Scientist: The target is a 2OG-Fe(II) oxygenase from Enterobacteriaceae, and the binder is a 92-residue minibinder.

Target sequence: MVAHKLISGDKIKIHNDFIEGQESHRILFHFNKNWKEENGGYFMIFSKDEPESLEKIIPPLHGSVQGFEISQNSHHAVSQVYDFERYTVIYSFYRKGNENI

Starting binder: RRIKREIFMFVTVLTTLLEQFDNVDDDDKEKVNDAAEEVRKAAEEDEEEARDKLSNLVDALVEIFDSTDDDSLKSFLSLFITALGSLIDEDQ

What is the site like?

Colleague: The binder's helix 1 lies across a hydrophobic patch formed by target Tyr42, Met44, Phe46 and Ile57. Around it are the target's charged Lys11, Glu37, Glu38 and Glu52, and binder helices 2 and 4 reach this rim. All structures and binding outcomes here are computed, not measured. The starting binder is our reference until a mutant improves on it.

Scientist: What does Arg1Leu/Met9Ile/Phe76Tyr do?

Colleague: It is predicted to weaken binding greatly. Position 1 makes no stable contact either way, Ile9 still meets target Tyr42 and Ile57, and Tyr76 still meets target Pro51 and Glu52. Binder Val13 loses target Tyr42, but the contacts hardly explain so large a drop.

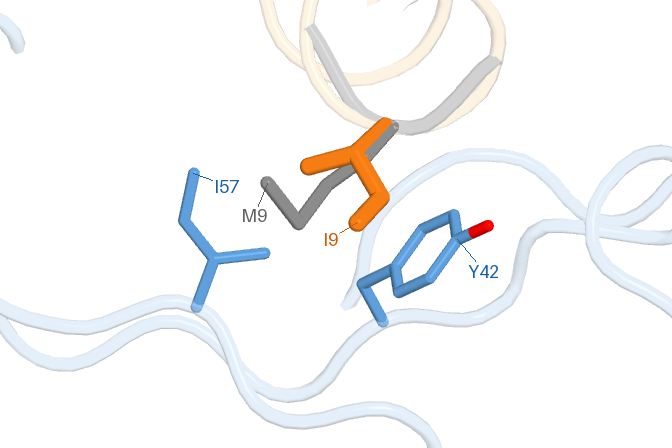
Met9Ile is shown by target Tyr42 and Ile57, with the old side chain gray, the new one orange and target residues blue. These views use one predicted model apiece and draw its polar contacts as dashes; some don't hold up in repeat predictions, and the text doesn't count them.

Scientist: And Arg5Ser/Phe8His/Leu17Val/Glu44Tyr?

Colleague: Much weaker binding is predicted. All four positions keep their partners, and Val17 adds target Pro51, but binder Phe10 and Thr12 lose target Ile57 and Tyr42, respectively. The smaller side chains may seat helix 1 less snugly on the patch.

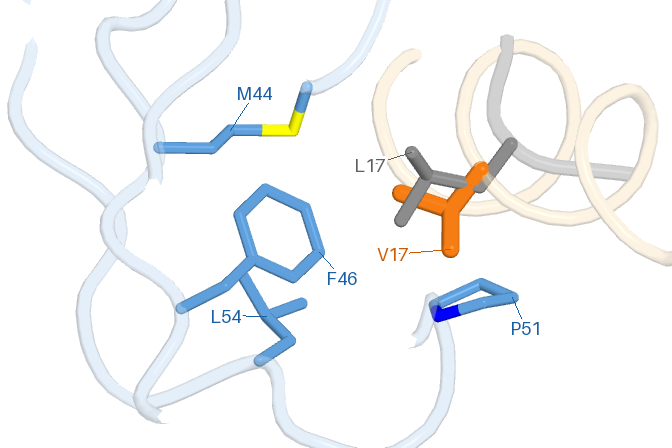
Leu17Val is shown with target Met44, Phe46, Pro51 and Leu54.

Scientist: How about Phe8Arg/Phe21Val/Arg40Leu/Phe76Met?

Colleague: This mutant is predicted to weaken binding sharply, and it cannot be placed reliably on the target. In the reference, Phe8 lies against target Glu37 and Glu38, Arg40 touches target Tyr82, and Phe21 and Phe76 share target Pro51. Removing three aromatic rings may cost too much packing surface.

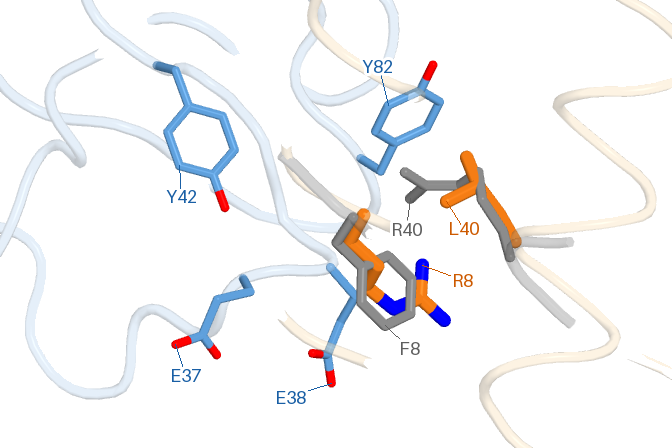
Phe8Arg and Arg40Leu are shown with target Glu37, Glu38, Tyr42 and Tyr82.

Scientist: What happens with Thr12Ile/Glu19Asp/Gln20Glu?

Colleague: It is predicted to strengthen binding and becomes the reference. In helix 1, Ile12 keeps target Tyr42 and Tyr82 and adds Glu38 and Gly40, so a larger nonpolar side chain may fill this spot better. Asp19 preserves the salt bridge to target Lys11. Glu20 trades target Pro51 for Lys13 and gains a hydrogen bond to the target's Ile14 backbone. Binder Arg40 loses its bond to the target's Glu38 backbone. No single mutation can take the credit.

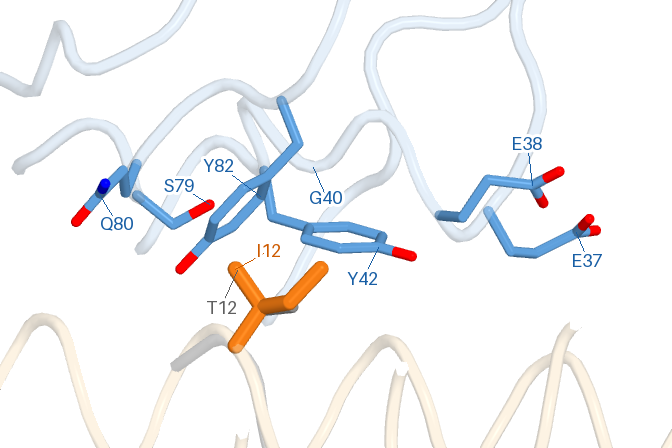
Thr12Ile is shown among target residues including Glu38, Gly40, Tyr42 and Tyr82.

Scientist: What about Phe21Tyr/Glu37Ala/Glu44His in the binder?

Colleague: Predicted binding is essentially unchanged, so the reference stays. Tyr21, in the loop after helix 1, keeps target Pro51 and adds a hydrogen bond to target Glu52. His44 rests on target Glu38, which Glu44 only grazes, while binder position 37 has no stable contact.

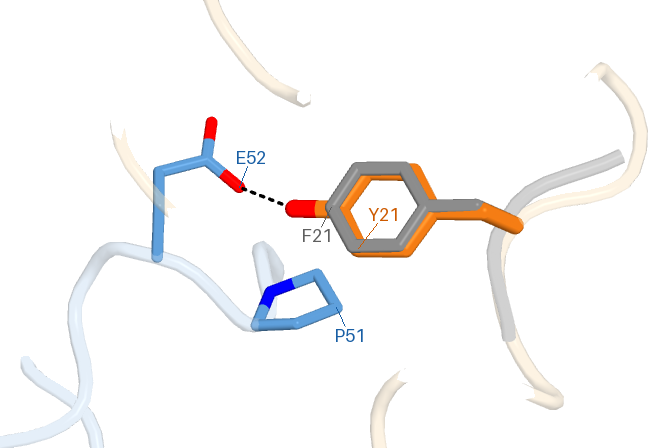
Phe21Tyr is shown beside target Pro51 and Glu52.

Scientist: How does Phe10His/Val13Glu/Phe21Met/Phe76Leu fare?

Colleague: It is predicted to weaken binding severely. Position 10 loses target Ile57, and both Glu13 and the unchanged Ile12 lose target Tyr42. Met21 and Leu76 retain the old contacts. Glu13 puts a carboxylate against target Met44 and Ile57, a plausible penalty because nonpolar neighbors cannot replace the water a charge gives up.

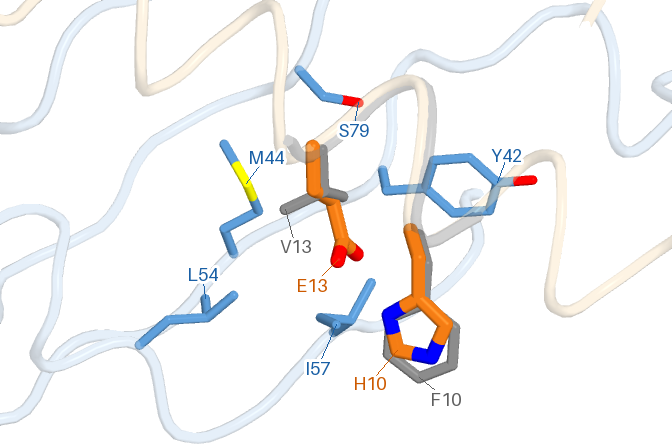
Val13Glu and Phe10His are shown with target Tyr42, Met44, Leu54 and Ile57.

Scientist: And Phe8Val/Leu17Lys/Glu20Arg/Leu79Asn?

Colleague: Binding is predicted to be far weaker, with no dependable model of the complex. The reference's Leu17 sits among target Ile14, Met44 and Phe46, probably a poor home for lysine. Arg20 could also bring positive charge near target Lys13, which Glu20 touches.

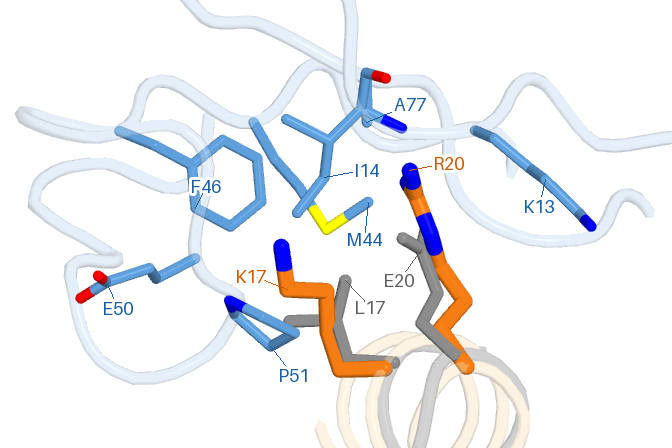
Leu17Lys and Glu20Arg are overlaid on the reference pose near target Lys13, Ile14, Met44 and Phe46.

Scientist: What comes of Met9Arg/Phe21Tyr/Asp46Gly/Leu73Val?

Colleague: It is predicted to leave binding about the same and is not kept. Arg9 retains target Tyr42 and Ile57, adding Pro59 and a salt bridge to target Glu37. Tyr21 gains hydrogen bonds to target Glu52, and positions 46 and 73 lie outside the interface. Extra polar contacts need not bring a net gain.

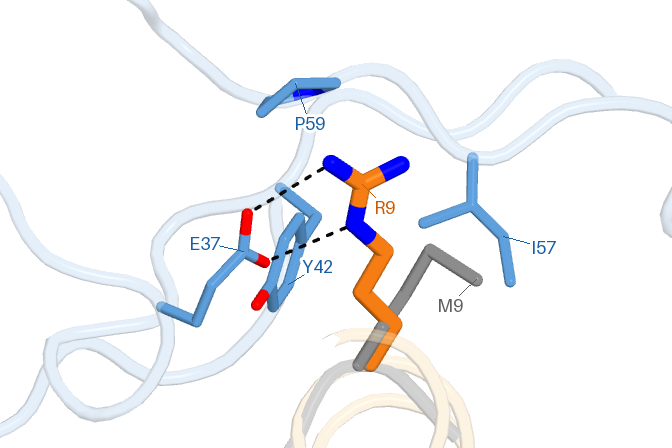
Met9Arg is shown with target Glu37, Tyr42, Ile57 and Pro59.

Scientist: What does Arg5Glu/Phe8Gln/Glu20Gln/Arg40Glu do?

Colleague: These mutations are predicted to weaken binding greatly, leaving the binder's placement uncertain. In the reference, Arg5 and Phe8 touch target Glu37, Arg40 touches target Tyr82, and Glu20 bonds to the target's Ile14 backbone. Turning both arginines into glutamates may cause repulsion from the acidic rim.

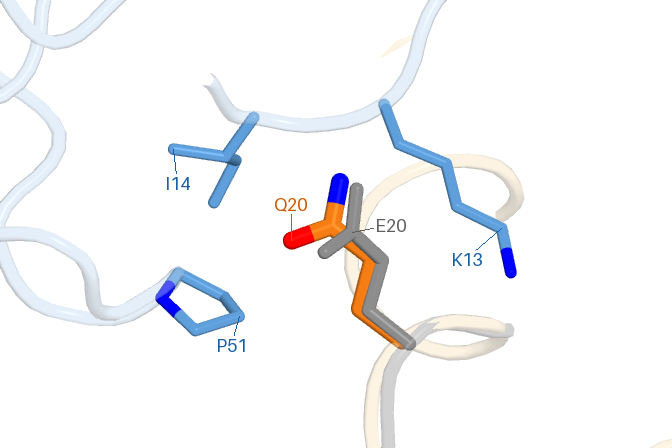
Glu20Gln is overlaid on the reference pose near target Lys13, Ile14 and Pro51.

Scientist: How about Met9Arg/Ile12Thr/Asp34Ser/Leu79Met?

Colleague: Predicted binding holds level, and the reference stands. Thr12 keeps only Tyr42 of isoleucine's target partners. Arg9 loses target Ile57 but gains Pro59 and a salt bridge to target Glu37, Met79 reaches target Glu52 and Leu54, and position 34 stays out of contact. Gains may offset the lost packing.

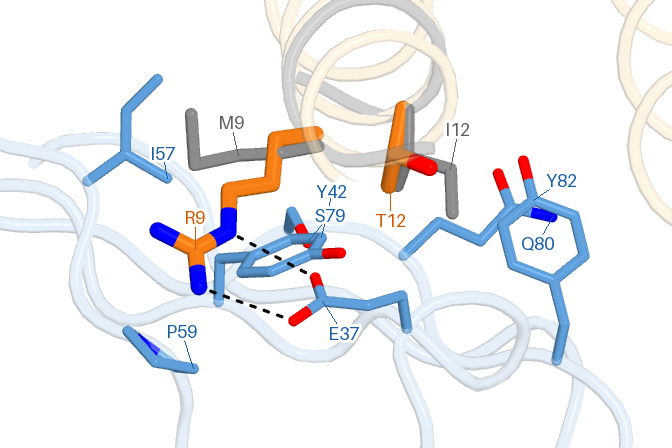
Ile12Thr and Met9Arg are shown with target Glu37, Tyr42, Ile57, Pro59 and Tyr82.

Scientist: And Arg5Glu/Phe10Tyr/Ile12Val/Asp19Lys?

Colleague: A large loss of binding is predicted. Glu5 sits near the like charge of target Glu37, and Lys19 exchanges the salt bridge with target Lys11 for a hydrogen bond to target Gln80. Val12 loses target Glu38 and Gly40, Tyr10 keeps target Ile57, and binder Glu20 leaves target Lys13 and Ile14. Mismatched charges at both ends of helix 1 probably contribute.

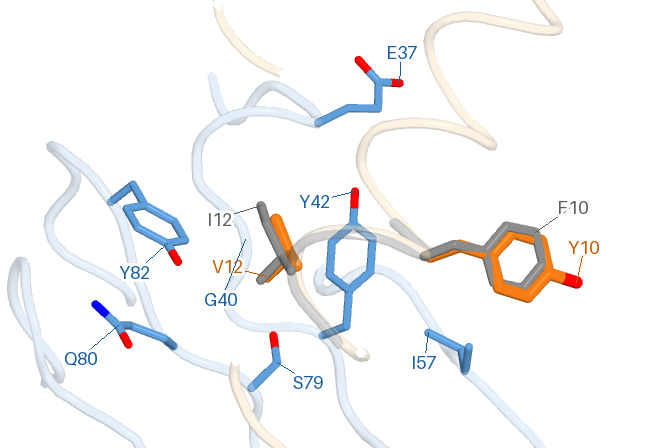
Ile12Val and Phe10Tyr are shown with target Gly40, Tyr42, Ile57 and Tyr82.

Scientist: What happens with Met9Val/Leu17Phe/Arg40Leu?

Colleague: The trio is predicted to weaken binding sharply, and no trustworthy complex emerges. Phenylalanine may be too bulky where Leu17 fits against target Met44 and Phe46. The other mutations could equally disturb packing, at target Tyr42 and Ile57 for position 9 and target Tyr82 for position 40.

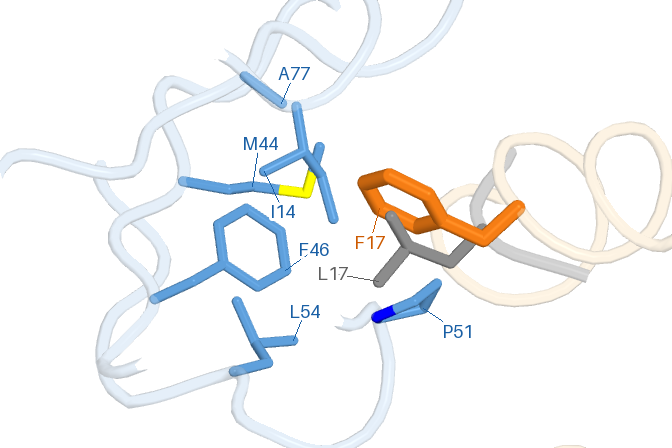
Leu17Phe is shown with target Ile14, Met44, Phe46 and Pro51.

Scientist: What about Phe8Leu/Asp19Glu/Phe21Ile?

Colleague: It is predicted to weaken binding. Each position keeps its partners, including the salt bridge to target Lys11. However, binder Glu20 and Ser72 lose their hydrogen bonds to target Ile14 and Glu52, respectively, so the cost may be indirect.

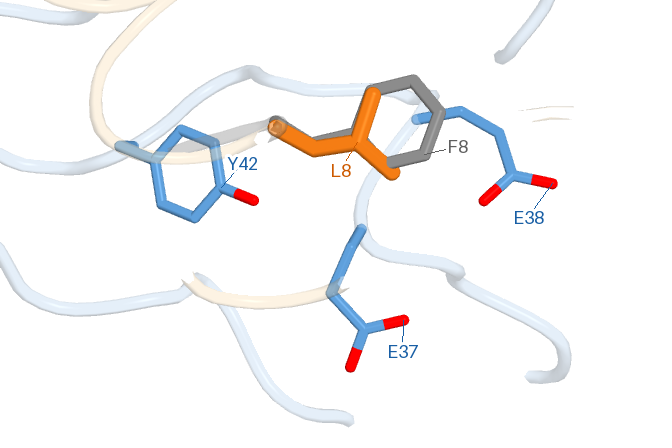
Phe8Leu is shown beside target Glu37, Glu38 and Tyr42.

Scientist: How does Lys4Tyr/Asp19Asn/Glu20Asp fare?

Colleague: Weaker binding is predicted. Neutral Asn19 loses the salt bridge and only brushes target Lys11. Asp20 takes over that bridge but gives up target Ile14 and its backbone hydrogen bond, perhaps because aspartate is shorter than glutamate. Position 4 has no lasting contact in either form.

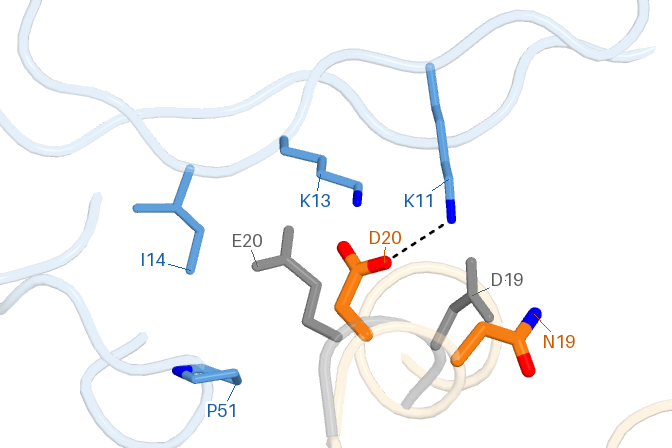
Glu20Asp and Asp19Asn are shown with target Lys11, Lys13, Ile14 and Pro51.

Scientist: And Phe21Tyr/Ser72Gly/Leu79Arg/Asp91Leu?

Colleague: This mutant is predicted to strengthen binding and becomes the reference. Tyr21 keeps target Pro51 and hydrogen-bonds to the backbone and side chain of target Glu52. From helix 4, Arg79 bonds to the backbones of target Glu52 and Leu54, where Leu79 has no stable contact. Gly72 gives up serine's bond to target Glu52, and position 91 stays clear. Since the earlier Tyr21 mutants show no gain, Arg79 is a plausible contributor, though no mutant isolates it.

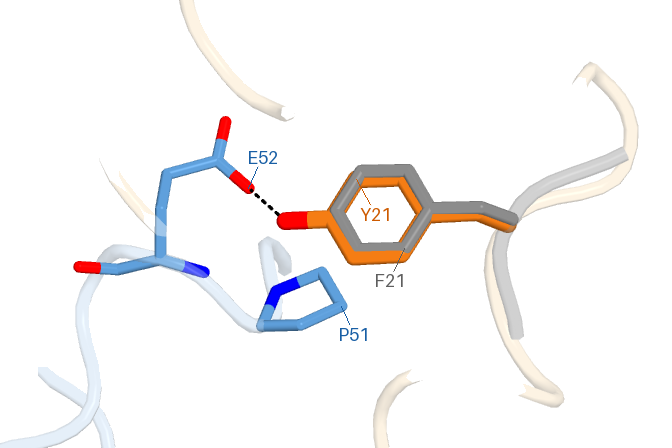
Phe21Tyr is shown with target Pro51 and Glu52.

Scientist: What does Phe8Leu/Met9Phe/Leu17Tyr do?

Colleague: It is predicted to weaken binding severely, with no reliable bound arrangement. Tyrosine brings bulk and a hydroxyl where Leu17 meets target Met44 and Phe46, which may fit poorly. The changes at positions 8 and 9 could also upset packing on target Glu38 and Tyr42.

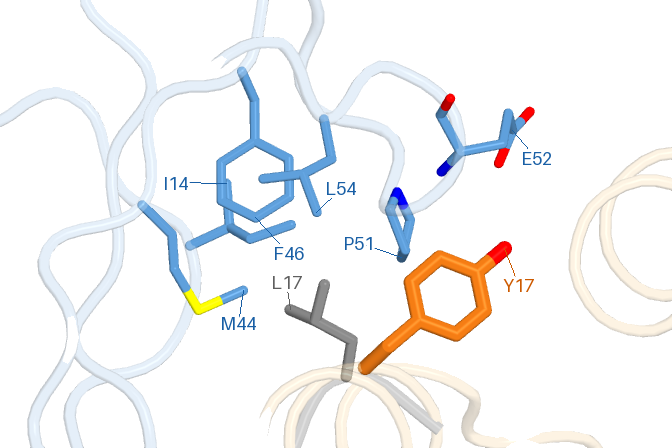
Leu17Tyr is shown with target Ile14, Met44, Phe46 and Leu54.

Scientist: How about Phe8His/Met9Phe/Arg40His?

Colleague: Binding is predicted to weaken. His8 and Phe9 keep the old partners, but the shorter His40 no longer reaches target Tyr82. Binder Val13 and Thr16 also lose target Tyr42 and Lys11, respectively. A new salt bridge from binder Arg5 to target Glu37 apparently cannot compensate.

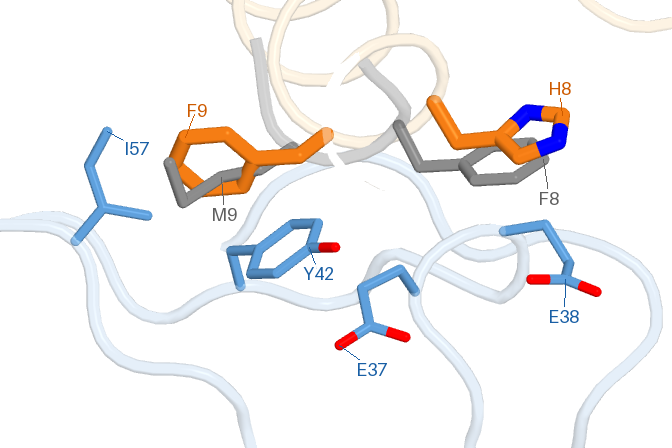
Phe8His and Met9Phe are shown with target Glu37, Glu38, Tyr42 and Ile57.

Scientist: Which design is best overall?

Colleague: The one combining Thr12Ile/Glu19Asp/Gln20Glu with Phe21Tyr/Ser72Gly/Leu79Arg/Asp91Leu. It is predicted to bind more strongly than the start, and its interface is modelled with confidence.

Final binder: RRIKREIFMFVIVLTTLLDEYDNVDDDDKEKVNDAAEEVRKAAEEDEEEARDKLSNLVDALVEIFDSTDDDGLKSFLSRFITALGSLIDELQ

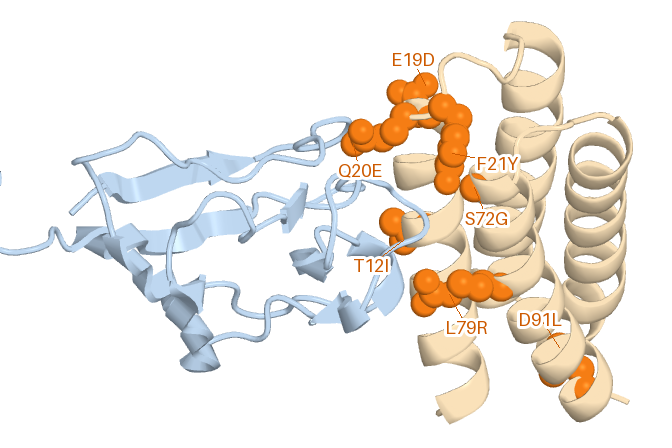
The final complex is shown with the target pale blue, the binder pale orange and side chains that differ from the start as orange spheres.

Scientist: So what does this target want from a binder?

Colleague: The predictions favor a nonpolar face on helix 1, with Met9, Ile12, Val13 and Leu17 covering target Tyr42, Met44, Phe46, Ile57 and Tyr82. Arginine at position 9 and threonine at 12 appear tolerable. Binder Arg5 and Phe8 lie along the target's Glu37 and Glu38 edge, Thr16 bonds to the target's Gln80 backbone, and the long Arg40 reaches target Tyr82.

At the rim, they favor an acid at position 19 for target Lys11, glutamate at 20 for the target's Ile14 backbone, and the hydrogen-bond donors Tyr21 and Arg79 together for the target's Glu52 loop.

They disfavor charge at positions 13 and 17, aromatic rings at 17, charge reversal at 5 and 19, and replacing Phe8 or Arg40. Because every mutant carries several mutations, these preferences remain inferences from combinations.